Antibody Fv substitutions against Plasmodium 4a-hydroxytetrahydrobiopterin dehydratase

The target is Plasmodium 4a-hydroxytetrahydrobiopterin dehydratase: MIIFDKNKINTLIPLWNYKIKENCYNYIERKIIFPSFSQAWKFMNEISEHNEKINHHCKYINDYNKVKIKIYTHTLKDITEKDIKLANIIDDTLKNYDHEIKKEKTINK

The starting Fv, numbered sequentially along its heavy (H:) and light (L:) chains, is: VH: QVQLVQSGAEVKKPGASVKVSCKASGYTFTDYSINWVRQAPGQGLEWMGEIRIFFDLIYYDEKFQGRVTMTRDTSISTAYMELSRLRSDDTAVYYCARGDFSGGEGAEYWGQGTTVTVSS VL: DIQMTQSPSFLSASVGDRVTITCRASQSVRSYLAWYQQKPEKAPKRLIYKASTLASGVPSRFSGSGSGTEFTLTISSLQPEDFATYYCQQYVSTPYTFGQGTKLEIK

The predicted pose of the binder on its target:
């Protein structure tokens, strides 16, 4: 079982953030903003099918059109190749969704 | 500095198999994917599949999925593509190409190609 | 599968010309599109990725534009070394299909 550090994660899945929950576990996280709630739900449904197919799950936090995904290997309280593989599949799935910032701050000028 | 060096030309009979190797150097082999693309004489490029080296995660074009096997040996930084039950219309130049795991940035570096001729 | 159709299939032009090659996808590929140049008996070379990002070491006379289903590759001032066949490729979903190619020849 291989445990991954920040440098390897930044190379393999550069769109994900390496995070430390102090004295608890290390994880990877991605925050995504969709153009609508409907699209956010459709995305989560599609990823849920991948979770079941590969038997590896993640934490979804959804607030309207925003989704945060948190992945780690619970038994090791750290990031393994299974977590990175799931992150890669999620990145592939996101290719089929608009997921850029829909709410832009007005820039004076 | 990045190089992908492929095995030499092959002449095969229908029904046989061919295994093409692609040896990588000048970068960390496991950080990238290898794509296999072929080109029949006078024809365009045809994507065959991708192996994401670190994960051993493989995607095939459905038209090849019963006949193609993509593997890798990370100890010698080498990817392989094996095509079985060869037919005359499998005559082509076969390329390996390095891809990017994130974002799918297409194929930045290409091998020199391996000519496979299938003739009766 | 996503079909990629290039036009024209064949183009004749002179050194110094501005050349535009188009690529149409059968469904949206968003920005996941690359352009390649291939010379006879050589491996393809990546020119553009993510629809509009110029690959490292590629001359600035090459540019890409478009999103969704319609894409263009532009050569602003054709040079002798630009006579080649050009391919687009989508990589939003597998199979990562190529266009049929556009052969660019000297007029």

Every structure and binding outcome described here is computed, and none is measured.

1. If H:p.Ser102Gln is introduced, predicted binding weakens relative to the starting design, our initial reference. In CDR-H3, H:Ser102 rests against Pro14 of the target, whose residues carry no prefix. The candidate cannot be placed reliably on the target, perhaps because the longer glutamine lacks room.

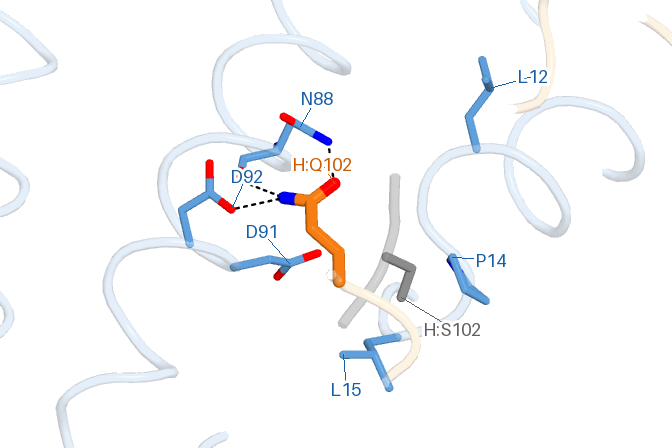
H:p.Ser102Gln is shown with the old side chain gray, the new one orange, and target residues, including Leu12, Pro14 and Leu15, blue. Dashes in these pictures mark polar contacts in a single prediction; only those that persist from model to model count as bonds in the text.

2. H:p.Asp31Leu/H:p.Arg52Asn/L:p.Arg30Val, compared with the reference, produces far looser predicted binding. The original residues, in CDR-H1, CDR-H2 and CDR-L1, form salt bridges with Lys8, Asp92 and Asp98 respectively. Neutral replacements cannot supply this charge pairing, which may explain why no dependable complex emerges, although their individual effects are unresolved.

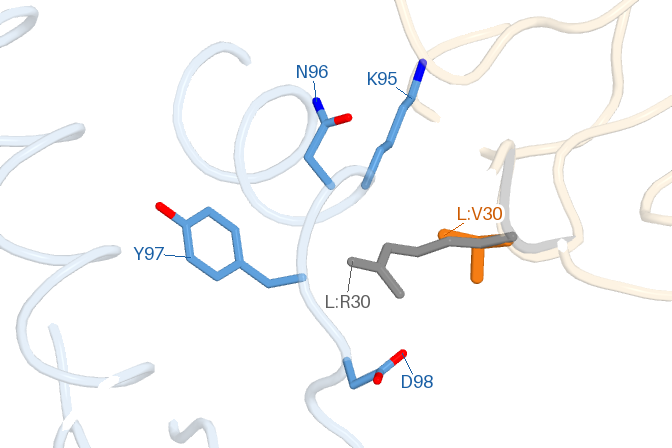
L:p.Arg30Val is overlaid on the reference pose beside Lys95, Asn96, Tyr97 and Asp98.

3. The H:p.Arg52His candidate looks like a far worse binder than the reference in the prediction. H:Arg52 lies against Asn88, hydrogen-bonds to it and pairs with Asp92, despite the nearby positive charge of Lys95. With histidine, the binding geometry is uncertain. Being shorter and mostly neutral, it probably cannot serve both partners.

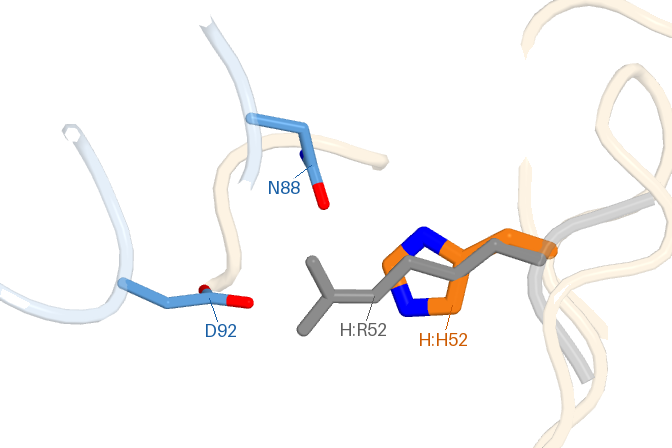
H:p.Arg52His is shown with Asn88 and Asp92.

4. If H:p.Asp31Met/H:p.Phe101Tyr/L:p.Tyr91His is introduced, predicted binding improves, and this candidate becomes the reference. H:Met31 trades the Lys8 salt bridge and Thr11 contact for packing against Lys8 and Leu12. In CDR-H3, H:Tyr101 keeps the Leu12 contact and adds a hydrogen bond from its backbone to Asn88. In CDR-L3, L:His91 preserves the backbone bond to Lys95.

Elsewhere, H:Phe54 reaches Glu81, while L:Arg30 loses its Tyr97 contact and its bond to the Asn96 backbone. The additions may outweigh the losses, but no single substitution can take the credit.

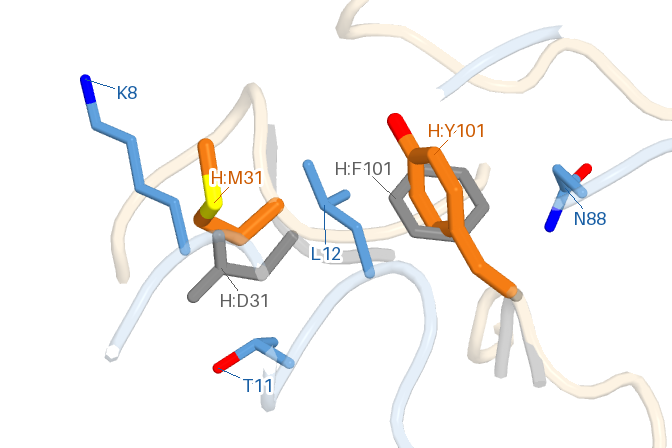
H:p.Asp31Met/H:p.Phe101Tyr is shown with Lys8, Thr11, Leu12 and Asn88.

5. H:p.Tyr101Phe, set against the new reference, produces looser modelled binding. Both residues touch Leu12 and bond to Asn88 through their backbone. The tyrosine hydroxyl seems useful in this background, but these contacts do not explain why.

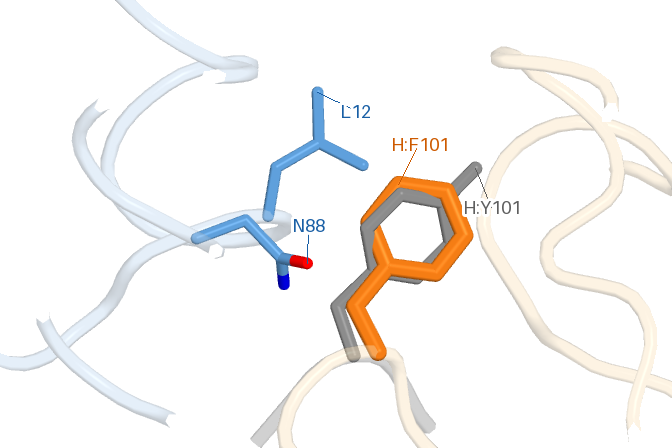
H:p.Tyr101Phe appears beside Leu12 and Asn88.

6. The H:p.Tyr101Leu/L:p.Arg30Lys/L:p.His91Asp candidate looks neither better nor worse in predicted binding, so the reference stays. H:Leu101 loses the Leu12 contact, but it and L:Asp91 keep their backbone bonds, which need no particular side chain. L:Lys30 retains the Asp98 salt bridge and adds a bond to the Tyr97 backbone. H:Arg52 shifts its packing from Asn88 to Asp92, H:Met31 leaves Lys8, and H:Phe54 leaves Glu81. These changes may roughly cancel.

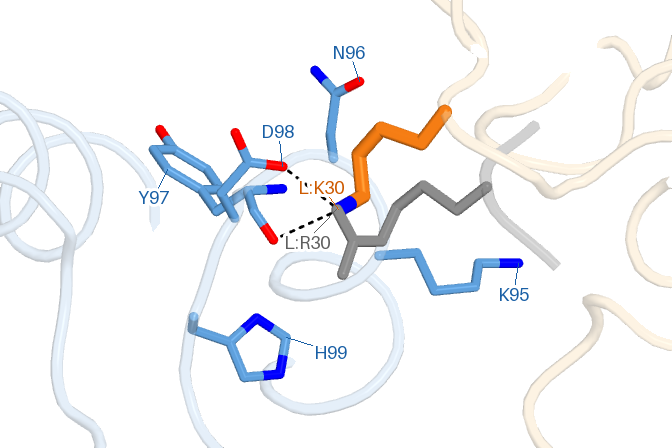
L:p.Arg30Lys is shown with the target stretch from Lys95 to His99.

7. If H:p.Tyr101Leu/H:p.Gly103Thr is introduced, computed binding is about the same, and the reference stands. This time leucine keeps both the Leu12 contact and the backbone bond to Asn88, suggesting that a ring is not essential. In CDR-H3, H:Gly103 only grazes Lys95, and threonine finds no lasting partner. L:Val92 gains contact with Asn96, while H:Arg52 stops packing against Asn88 and H:Tyr59 loses its bond to Asp92.

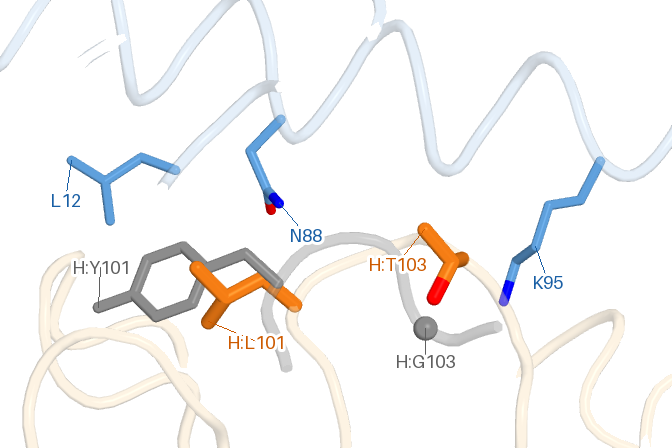
H:p.Tyr101Leu/H:p.Gly103Thr appears with Leu12, Asn88 and Lys95.

8. H:p.Met31Glu/L:p.Tyr32Gln/L:p.Val92Glu, compared with the reference, produces much looser predicted binding. In the reference, H:Met31 lies against Lys8 and Leu12, while L:Tyr32 in CDR-L1 and L:Val92 in CDR-L3 both touch Lys95. The candidate has no trustworthy placement. Replacing these packing groups with polar or charged ones may be costly, even near lysines.

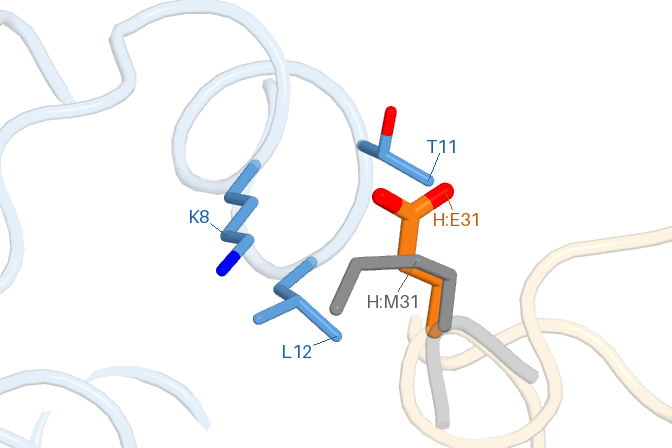
H:p.Met31Glu is overlaid on the reference pose near Lys8, Thr11 and Leu12.

9. The H:p.Tyr59Asn candidate looks like a worse binder than the reference when modelled. From CDR-H2, tyrosine hydrogen-bonds to Asp92, whereas asparagine makes no persistent contact, probably because it is too short. H:Arg52 also loses its packing against Asn88, and a new contact between L:Arg30 and Tyr97 apparently does not compensate.

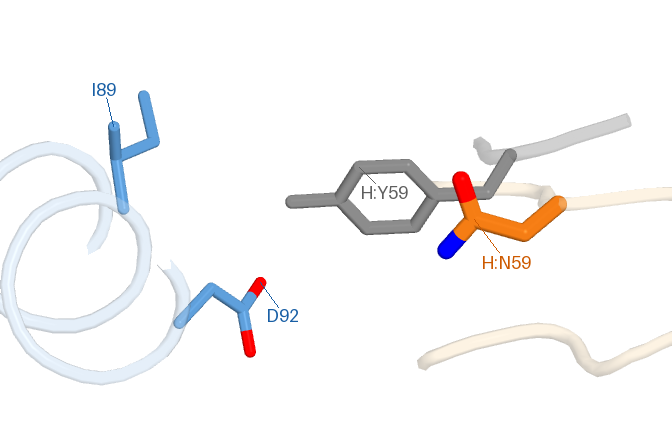
H:p.Tyr59Asn is shown with Ile89 and Asp92.

10. If L:p.Tyr96Glu is introduced, predicted binding is severely impaired. L:Tyr96 in CDR-L3 hydrogen-bonds to Lys95. Glutamate could in principle pair with that lysine, yet no convincing complex results. Its shorter reach, or repulsion from Asp92, may be responsible.

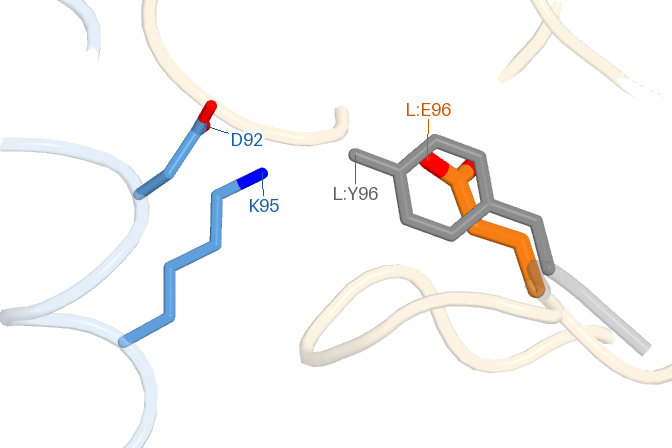
L:p.Tyr96Glu appears beside Asp92 and Lys95.

11. H:p.Phe55Val, compared with the reference, produces far tighter predicted binding and is carried forward. In CDR-H2, phenylalanine lies against the helical residues Ile84, Lys85 and Asn88, whereas valine meets Glu81, Ile84 and Lys85. H:Leu57 now reaches Ile89, and L:Arg30 regains its bond to the Asn96 backbone. Asn88 loses packing from H:Arg52 and the backbone bond from H:Tyr101. A plausible reading is that a smaller hydrophobic side chain lets the loop sit better against the helix.

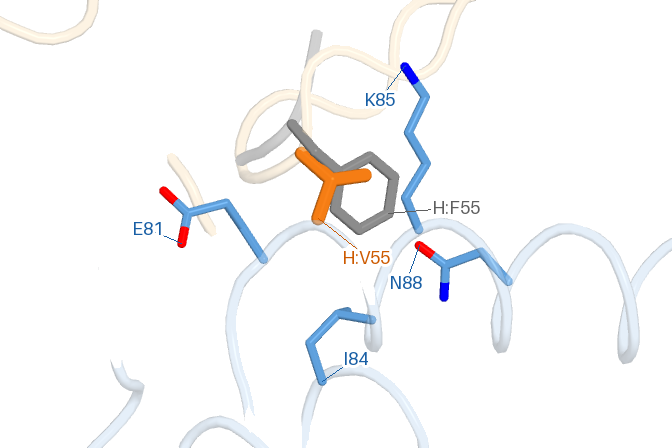
H:p.Phe55Val is shown with Glu81, Ile84, Lys85 and Asn88.

12. The H:p.Met31Asp/H:p.Tyr101Phe candidate looks like a better binder in the prediction and becomes the reference. Both positions return to their starting residues. H:Asp31 exchanges packing against Lys8 and Leu12 for the Lys8 salt bridge and Thr11 contact. H:Phe101 still touches Leu12 and Asn88, adds Ile84, and bonds to Asn88 through its backbone in place of tyrosine's hydrogen bond. H:Thr30 also gains a bond to Lys8, as does the H:Ser102 backbone to Lys95.

Since H:p.Tyr101Phe alone is unfavorable in candidate 5, either the aspartate outweighs it or the changed surroundings, now including H:Val55, alter the preference.

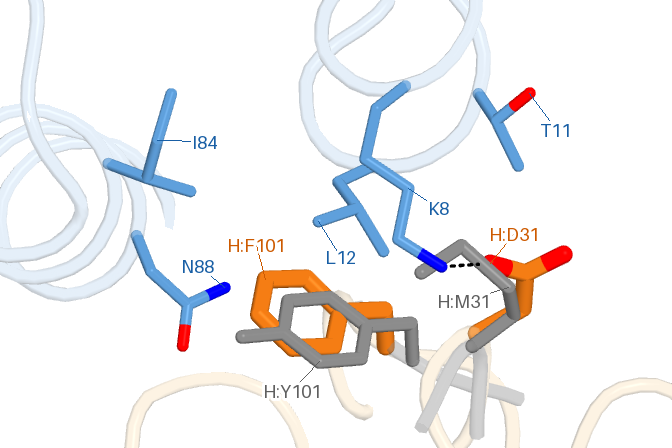
H:p.Met31Asp/H:p.Tyr101Phe appears with Lys8, Thr11, Leu12, Ile84 and Asn88.

13. If H:p.Phe54Glu/L:p.Tyr32Gln is introduced, modelled binding weakens. H:Phe54 in CDR-H2 nestles among Ile3, Lys8, Leu12 and Ile84. Glutamate touches Phe4, Lys8 and Leu12 and forms a salt bridge with Lys8, but gives up both isoleucines. L:Gln32 loses tyrosine's contact with Lys95. Meanwhile, H:Val55 gains Glu81 and H:Phe101 loses its backbone bond to Asn88. The new charge pair seems not to repay the combined losses.

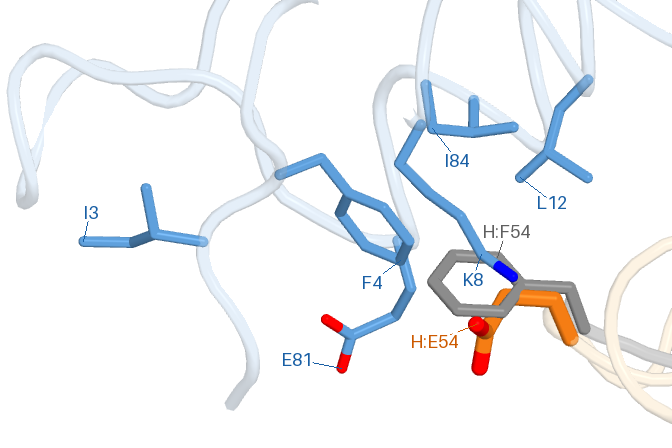
H:p.Phe54Glu is shown with Ile3, Phe4, Lys8, Leu12, Glu81 and Ile84.

14. H:p.Thr30Trp, set against the reference, produces far looser computed binding. Threonine in CDR-H1 hydrogen-bonds to Lys8, while tryptophan merely brushes Ile2 and Leu12. H:Asp31 picks up Leu12, but H:Tyr59 no longer packs against Asp92. The bulky ring appears to sacrifice a polar contact without finding a snug site.

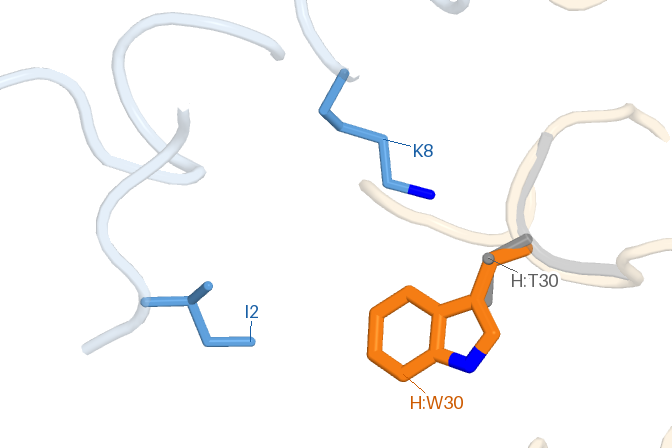
H:p.Thr30Trp appears beside Ile2 and Lys8.

15. The H:p.Val55Lys candidate looks like a much worse binder than the reference in the prediction. Valine sits against Ile84 and Lys85, whereas lysine leaves the arrangement of the complex unresolved. A long, positive side chain probably suits neither the hydrophobic Ile84 nor the like-charged Lys85.

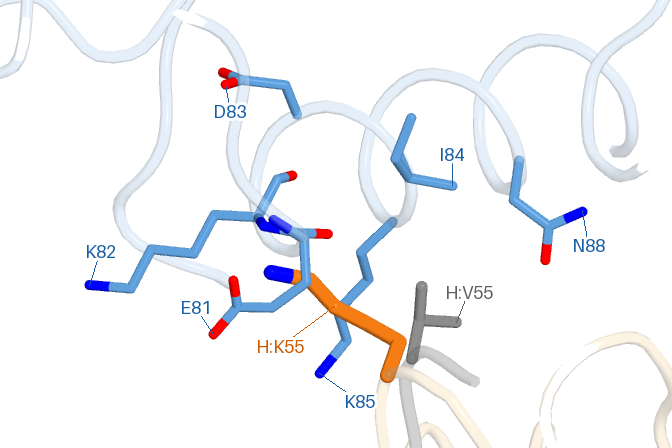
H:p.Val55Lys is overlaid on the reference pose near Glu81, Ile84, Lys85 and Asn88.

16. If H:p.Thr30Glu/H:p.Gly99Asp/L:p.Arg30Lys is introduced, expected binding weakens. H:Glu30 replaces the hydrogen bond to Lys8 with a salt bridge, and neither residue at H:99 in CDR-H3 holds a target contact. L:Lys30 keeps the Asp98 salt bridge and the bond to the Lys95 backbone and adds one to the Tyr97 backbone, but loses arginine's packing along Asn96 to Asp98. H:Phe101 loses Ile84 and its Asn88 bond, and L:Tyr96 loses its Lys95 bond. These scattered losses may explain the result, but cannot be assigned to one substitution.

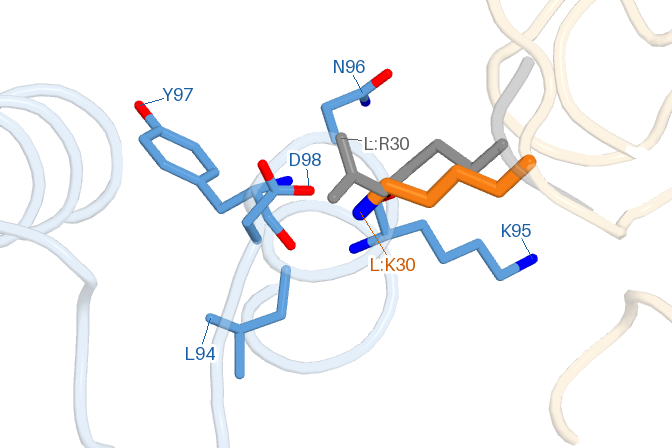
L:p.Arg30Lys is shown with the target stretch from Leu94 to Asp98.

The best design overall is candidate 12: VH: QVQLVQSGAEVKKPGASVKVSCKASGYTFTDYSINWVRQAPGQGLEWMGEIRIFVDLIYYDEKFQGRVTMTRDTSISTAYMELSRLRSDDTAVYYCARGDFSGGEGAEYWGQGTTVTVSS VL: DIQMTQSPSFLSASVGDRVTITCRASQSVRSYLAWYQQKPEKAPKRLIYKASTLASGVPSRFSGSGSGTEFTLTISSLQPEDFATYYCQQHVSTPYTFGQGTKLEIK

It differs from the start by H:p.Phe55Val/L:p.Tyr91His and is predicted to bind far better, with a confidently modelled interface. Of these two substitutions, only the valine has its benefit isolated.

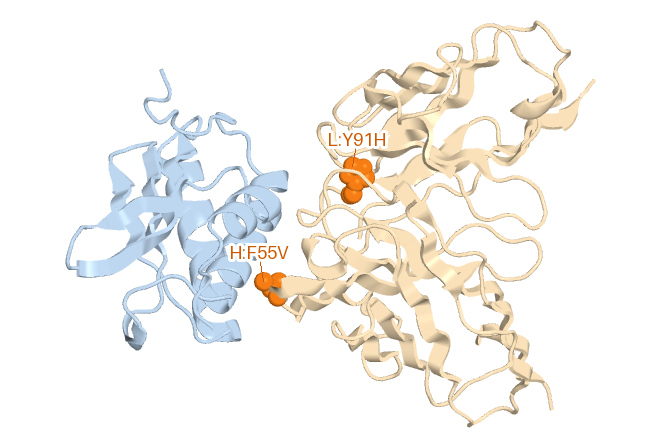
The whole final complex shows the target in pale blue and the binder in pale orange, with side chains that differ from the start as orange spheres.

The predictions favor a binder that covers Leu12, Ile84 and their neighbors with well-fitted hydrophobic groups: phenylalanine at H:54, compact valine at H:55 and leucine at H:57. H:101 accepts phenylalanine, tyrosine or leucine, depending on context.

Around this patch, they favor polar groups with suitable reach. H:Thr30 and H:Asp31 engage Lys8, H:Arg52 spans Asn88 and Asp92, H:Tyr59 bonds to Asp92, and a positive residue at L:30 pairs with Asp98. Lys95 is held by L:Tyr32, L:Val92 and L:Tyr96, together with backbone bonds from L:91, H:102 and H:103.

The predictions disfavor extra bulk at H:30, H:55 and H:102, shorter replacements at H:52 and H:59, lysine at H:55 and glutamate at L:96. Placing an acid near a target lysine is not a dependable gain, particularly where it displaces existing packing or a hydrogen bond.